Editing a minibinder against an Activator of Hsp90 ATPase homologue domain

The target was Activator of Hsp90 ATPase homologue 1/2-like C-terminal domain-containing protein.

Target sequence: MTVNGTMRALGETHGAVRVEDLYDTDIADLWQACTTPERLSRWIADVSGDLKVGATVQAVFTSTWSGPARIDVCDAPHHVLLTTEPGAEGEGQLEAWLTQEGSQTRLVVEERGLPVDKLHFYGAGWHAHLEDLRRSLAQAGPIHPQGWAEDRPAPGWNQRWTELTSEYEKAPTG

Starting minibinder sequence: SKAREKYGQLQYVKFIKYLVIRKLRRLGNPELEEKAKKLFEEVLRKVLNGELDEEEARDEVSEIKRRVKKELQ

The predicted pose of the binder on its target:
């Protein structure tokens, strides 16, 4: 199974990225991997703050994205919705859905509010994040031994992102 | 290949530039925004001219981000 990623315009200037994959674990485990700070730090981000609906957390991603996100919906173990950079010009939405499919769990992630001319960067980025999730589950632990910071991406993520960017640049935007 | 490596370096620098500039606009700092644009354009010029390898380009981008962070403090 490989990540399926798509990009679509939502108007003349903004669009969305949607990625999905099917993971060899149950929904409770995948929910924990997507929503707890210790688990998130294994594959995607360092997150601080109270993870409650209405609260705003601070995050630093393996991609070097950093900033606030407000938790709008957290319906364990199926659905989470965040508003990224709330109230700012670059405000967007990040949404995930988890569905149990037999012994596996499907994850769908969508980010909206993205500049249409930057969608391929975000598509490649989310594709790489979902691949990292697969690796972190297979190893039952962290996958970025060199770490990351606001000024330095995780090298493994960055290398893969670079490879994927050309593929997403060629892909259609619906 | 060498063409694929240069392409990857250019895409990396372009995207990090975009993220930094977006953050500076959010913070309302047009003087630092303009300074950062010039610094990133110099890195792009160096990559296009073959003056930087992959590690050097990442190091220069990281240094720009550190300088911007320090000036925001």
């Amino acid at each position: 199974m490989t990540v399926n990623g798509t990009m679509r315009a939502l108007g003349e200037t903004h669009g969305a990225v949607r990625v999905e994959d099917l993971y060899d674990t149950d929904i409770a485990d995948l929910w924990q991997a997507c929503t707890t700070p210790e688990r998130l730090s294994r594959w995607i981000a360092d997150v601080s703050g109270d993870l409650k609906v209405g609260a705003t957390v601070q995050a630093v991603f393996t991609s070097t994205w950093s900033g606030p996100a407000r938790i709008d919906v957290c319906d364990a173990p199926h659905h989470v919705l965040l508003t990224t950079e709330p109230g700012a010009e670059g405000e967007g939405q990040l949404e995930a859905w988890l569905t149990q499919e037999g012994s596996q769990t499907r994850l769908v992630v969508e980010e909206r509010g993205l500049p249409v001319d930057k969608l391929h960067f975000y598509g490649a980025g989310w594709h790489a994040h979902l691949e990292d999730l697969r690796r972190s589950l297979a190893q039952a632990g962290p996958i970025h031994p060199q770490g990351w910071a606001e000024d330095r991406p995780a090298p493994g993520w960055n290398q893969r992102w670079t490879e994927l960017t050309s593929e997403y640049e060629k892909a259609p935007t619906g | 290949s060498k063409a694929r490596e240069k392409y990857g370096q250019l895409q990396y620098v372009k995207f990090i530039k975009y993220l930094v500039i977006r953050k500076l606009r959010r913070l309302g700092n047009p003087e630092l925004e303009e300074k950062a644009k010039k610094l990133f354009e110099e890195v792009l010029r160096k990559v296009l001219n073959g003056e930087l390898d992959e590690e050097e380009a990442r190091d220069e981008v990281s240094e720009i981000k550190r300088r911007v962070k320090k000036e925001l403090q």

All structures and binding outcomes described here were predicted by computation, and none was measured in an experiment.

In round 1, Leu19Met in the binder's first helix left predicted affinity about the same. Leucine had only grazed the target's Thr64 and Tyr122, whereas the more flexible methionine rested against its Trp65. That contact brought no clear benefit, so the starting design remained the parent sequence, the best design so far and the basis for the next edit.

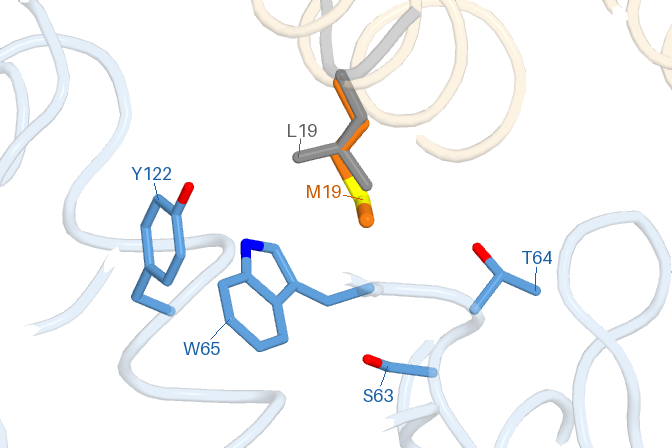
Leu19Met, with the old side chain in gray, the new one in orange, and target residues Ser63, Thr64, Trp65 and Tyr122 in blue. These views use one predicted model apiece and draw its polar contacts as dashes; the text goes by what most predictions agree on, which may be fewer bonds.

Round 2 tried Arg22Leu in the same helix and came out level in the prediction. Arginine had made a salt bridge to the target's Glu85 and a hydrogen bond to its Tyr122. Leucine instead lay against target Glu89 and Gly90, and this packing may have offset the lost polar bonds. The edit was not kept.

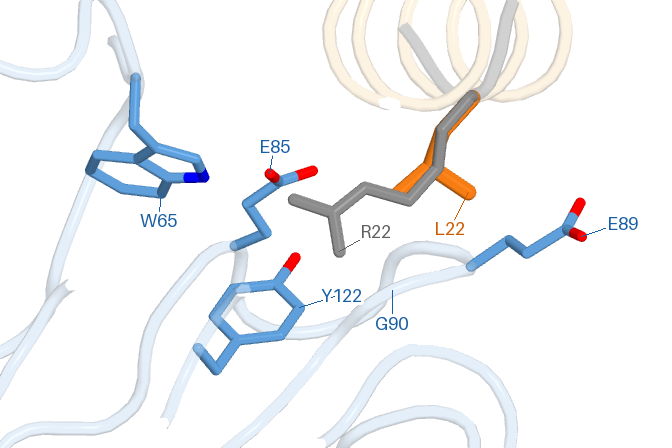
Arg22Leu among target residues Trp65, Glu85, Glu89, Gly90 and Tyr122.

With Arg22Ala in round 3, predicted affinity fell. The variant could not be placed reliably on the target and was dropped. Alanine was probably too small to supply either arginine's polar bonds or leucine's substitute packing.

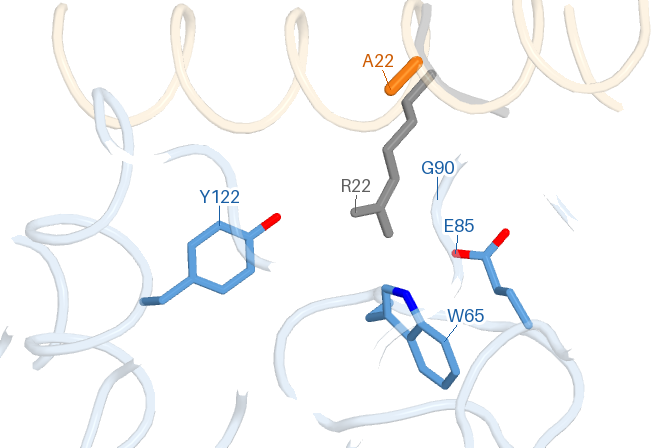
Arg22Ala beside target residues Trp65, Glu85, Gly90 and Tyr122.

Round 4, Arg66Lys in the third helix, made no real difference to the prediction. The salt bridge with the target's Asp151 became a simple packing contact, while binder Gln11 gained a hydrogen bond to target His120. The parent sequence stayed as it was.

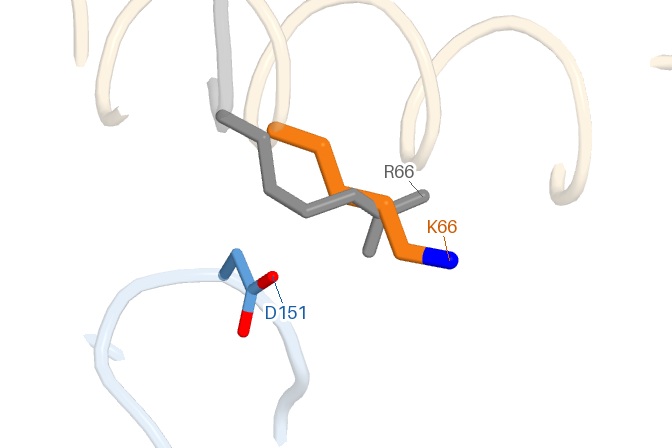
Arg66Lys next to the target's Asp151.

In round 5, Lys65Arg in the third helix gave a large predicted gain and was carried forward. Like lysine, arginine hydrogen bonded to the target's Thr64 and the backbone of its Glu150 and leaned on its Asp151, although packing against Glu150 disappeared. Elsewhere, binder Gln11 gained a hydrogen bond to target His120, and binder Arg22 and Arg26 bonded to the target backbone at Gly90 and Ser66, respectively. Meanwhile, binder Tyr12 left target Pro153, and target Asp151 lost its backbone hydrogen bond with binder Ser62 and its salt bridge with binder Arg66. Arginine's longer, broader side chain may have seated the whole binder more favorably, since the local contacts alone did not explain the gain.

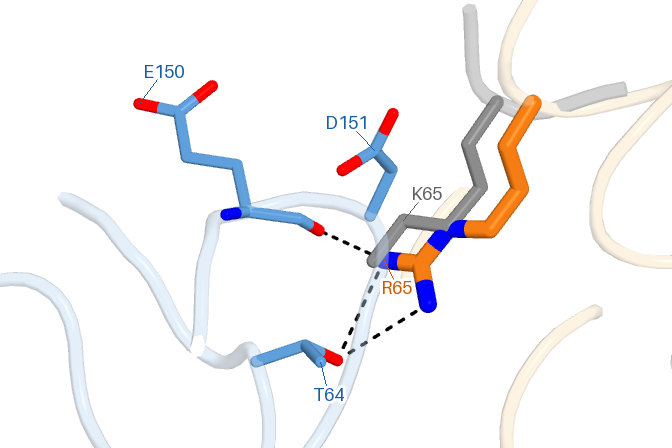
Lys65Arg with target residues Thr64, Glu150 and Asp151.

Round 6 introduced Phe15Lys in the first helix, and predicted affinity fell sharply. Phenylalanine had nestled against the target's Phe121, Tyr122 and Trp161, while the lysine variant had no dependable binding geometry and was discarded. Putting a charge against this aromatic patch likely sacrificed packing and added the cost of stripping water from the lysine.

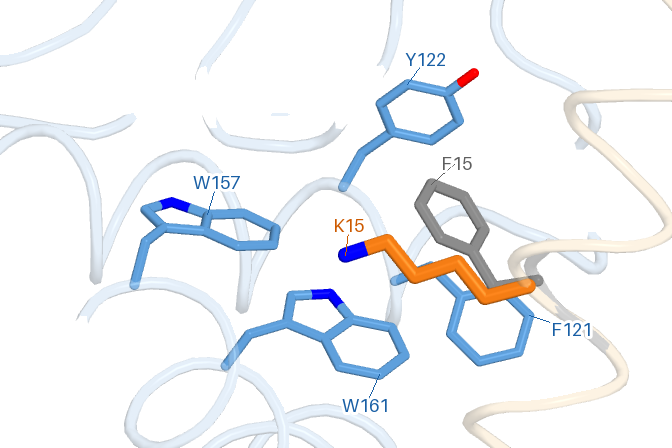
Phe15Lys, overlaid on the parent sequence's pose, with target residues Phe121, Tyr122, Trp157 and Trp161.

Round 7, Lys69Ile in the third helix, came out ahead in the prediction and gave the new parent sequence. Lysine had made no lasting contact, but isoleucine settled against the target's Glu150. Binder Arg65 also gained packing on target Thr64, as did binder Arg66 on target Asp151. Even glutamate has a nonpolar stretch, which may have suited the branched hydrocarbon side chain.

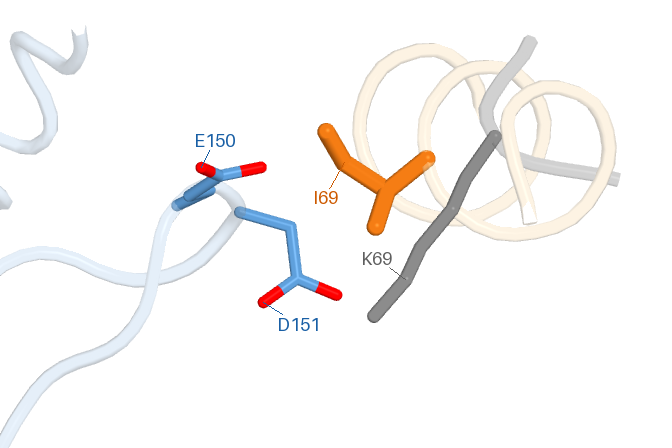
Lys69Ile near target residues Glu150 and Asp151.

In round 8, Tyr18Ile in the first helix was expected to reduce affinity greatly and was rejected. Tyrosine had lain against the target's Pro115 and Lys118, whereas the isoleucine variant's placement was uncertain. A shorter, branched side chain probably could not cover the surface reached by the flat ring.

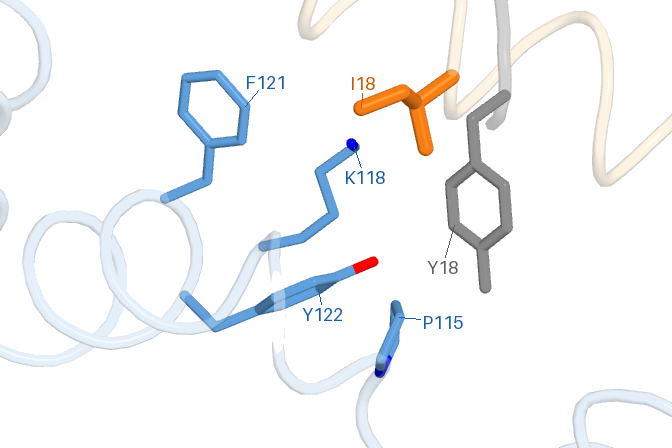
Tyr18Ile with target residues Pro115, Lys118, Phe121 and Tyr122.

Round 9 made the edit Arg25Lys in the first helix, and predicted affinity held roughly steady. Arginine had formed a salt bridge with the target's Glu89, while lysine found no stable partner, suggesting that the bridge itself was dispensable. The parent sequence retained arginine.

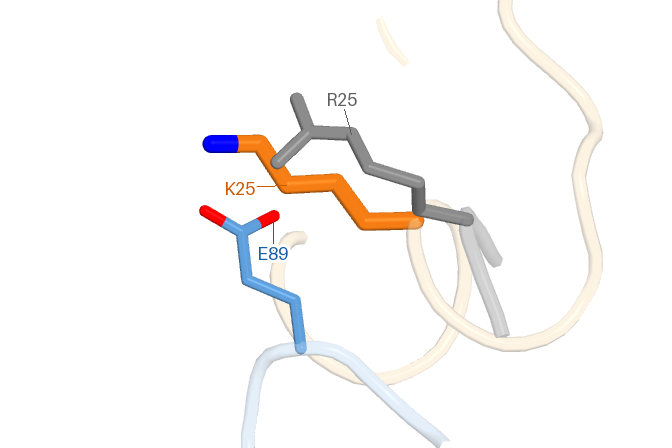
Arg25Lys beside the target's Glu89.

Arg25Ser, in round 10, brought a large predicted loss and was set aside. Serine also gave up the bridge to target Glu89 without a replacement, so direct contacts did not distinguish it from lysine. Unlike lysine, however, it removed a positive charge that may have attracted this acidic region from a distance.

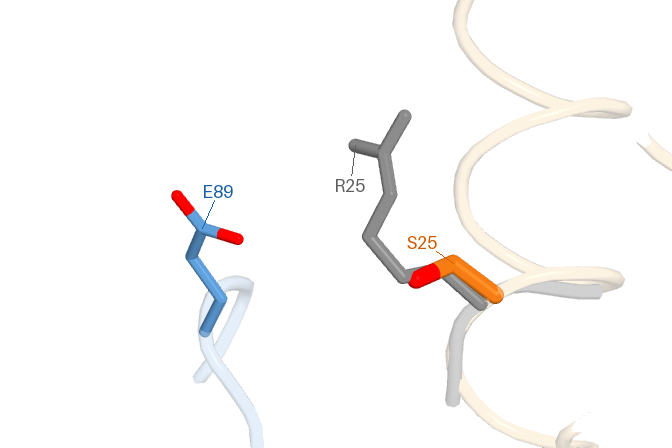
Arg25Ser near the target's Glu89.

In round 11, Arg25Tyr came out far behind in the prediction and was not kept. Tyrosine likewise lost the bridge to target Glu89 and made no persistent contact. With small and large neutral residues both faring badly, charge seemed more important here than size.

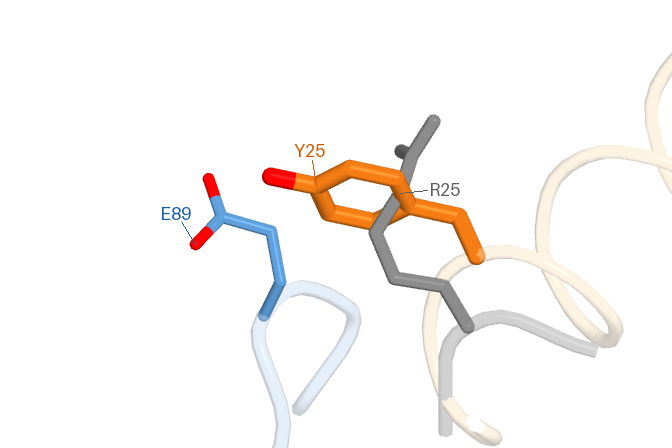
Arg25Tyr with the target's Glu89.

Round 12 tested the reversal Arg65Lys, now with Ile69 present in the binder, and predicted affinity fell. Lysine kept the hydrogen bond to target Thr64 and the contact with target Asp151, but traded packing on Thr64 for a hydrogen bond to the target's Glu150 backbone. Binder Tyr7 also gained contact with target Glu169. These additions apparently did not compensate, consistent with round 5, and arginine stayed.

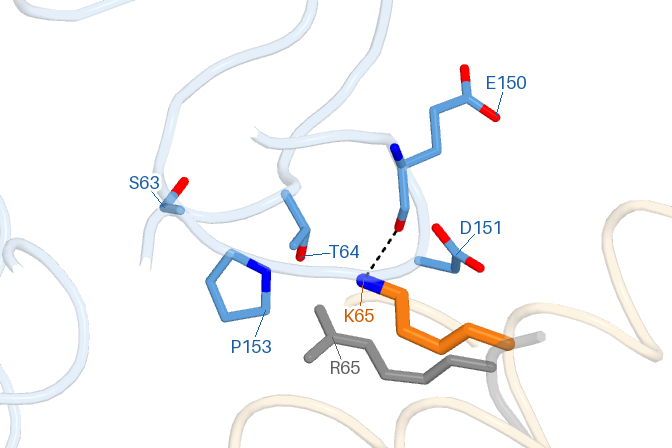
Arg65Lys among target residues Ser63, Thr64, Glu150, Asp151 and Pro153.

With Leu19Arg in round 13, predicted affinity rose sharply, and this first-helix edit joined the parent sequence. Leucine had merely brushed the target's Tyr122. Arginine hydrogen bonded to the target's Ser63 backbone and Thr64 while resting against its Trp65. Methionine had reached Trp65 in the starting design without benefit, so the bonds from arginine's polar tip were the likelier source of the gain.

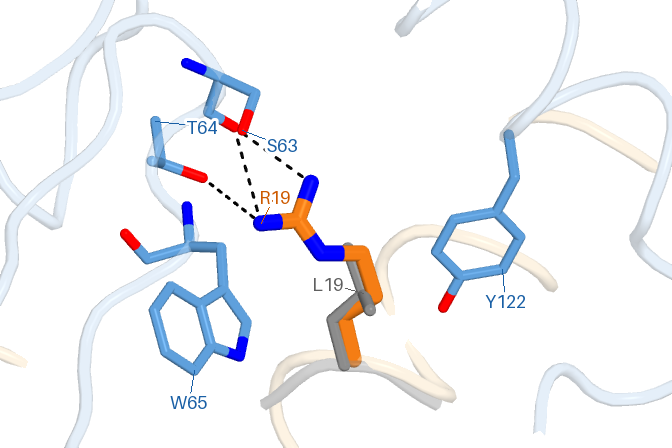
Leu19Arg with target residues Ser63, Thr64, Trp65 and Tyr122.

Round 14, Arg26Leu in the first helix, produced a large predicted loss and was dropped. Arginine had formed a salt bridge with target Glu85, hydrogen bonded to the backbone of target Ser66, and pressed against target Glu85 and Ala88. No trustworthy bound arrangement emerged for the variant, plausibly because leucine offered neither charge nor a side-chain hydrogen bond donor.

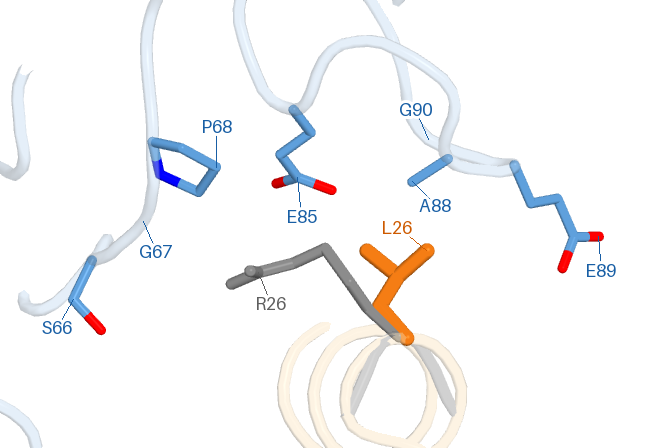
Arg26Leu, overlaid on the parent sequence's pose, with target residues including Ser66, Glu85 and Ala88.

In round 15, Arg66Val in the third helix left the prediction essentially unchanged. Valine touched target Asp151 as arginine had, although binder Arg19 lost its packing against target Trp65. Charge seemed unnecessary at position 66, but the edit offered no advantage and was not adopted.

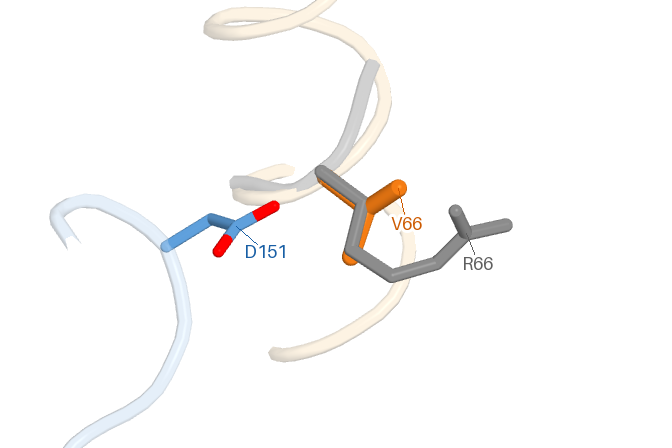
Arg66Val next to the target's Asp151.

The best design overall carried Leu19Arg, Lys65Arg and Lys69Ile. It came out far ahead of the start in the prediction, and its interface was modelled with confidence.

Final sequence: SKAREKYGQLQYVKFIKYRVIRKLRRLGNPELEEKAKKLFEEVLRKVLNGELDEEEARDEVSEIRRRVIKELQ

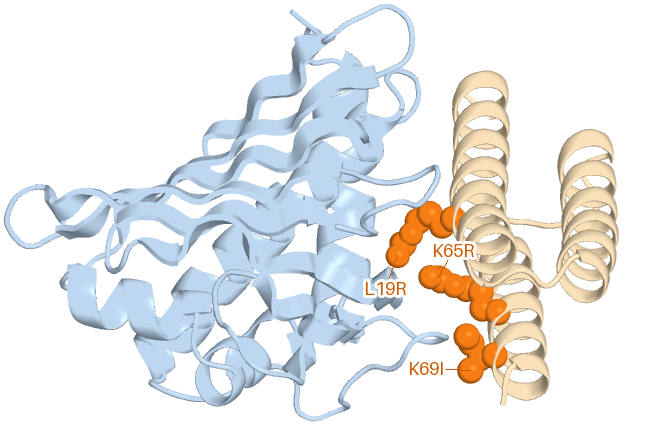
The final complex, with the target in pale blue, the binder in pale orange, and the side chains changed from the start as orange spheres.

Taken together, the predictions favored a first helix with an aromatic section followed by a positively charged one. Binder Phe15 covered the target's Phe121, Tyr122 and Trp161, and binder Tyr18 lay on its Pro115 and Lys118. Arginine was preferred at binder position 19, for hydrogen bonds to target Ser63 and Thr64, and at position 26, for target Glu85 and Ser66. Position 25 accepted arginine or lysine near target Glu89, while position 22 accepted arginine or leucine. Binder Gln11, Tyr12, Lys23 and Arg58 also touched the target in the final model, but were never varied.

On the binder's third helix, the predictions favored arginine at 65, against target Thr64 and Asp151, and isoleucine at 69, against target Glu150 and Asp151, each in preference to lysine. Position 66 was tolerant. The binder changes they argued against were a charge in place of the ring at 15, a shorter aliphatic residue at 18, truncation to alanine at 22, and loss of the positive side chain at 25 or 26.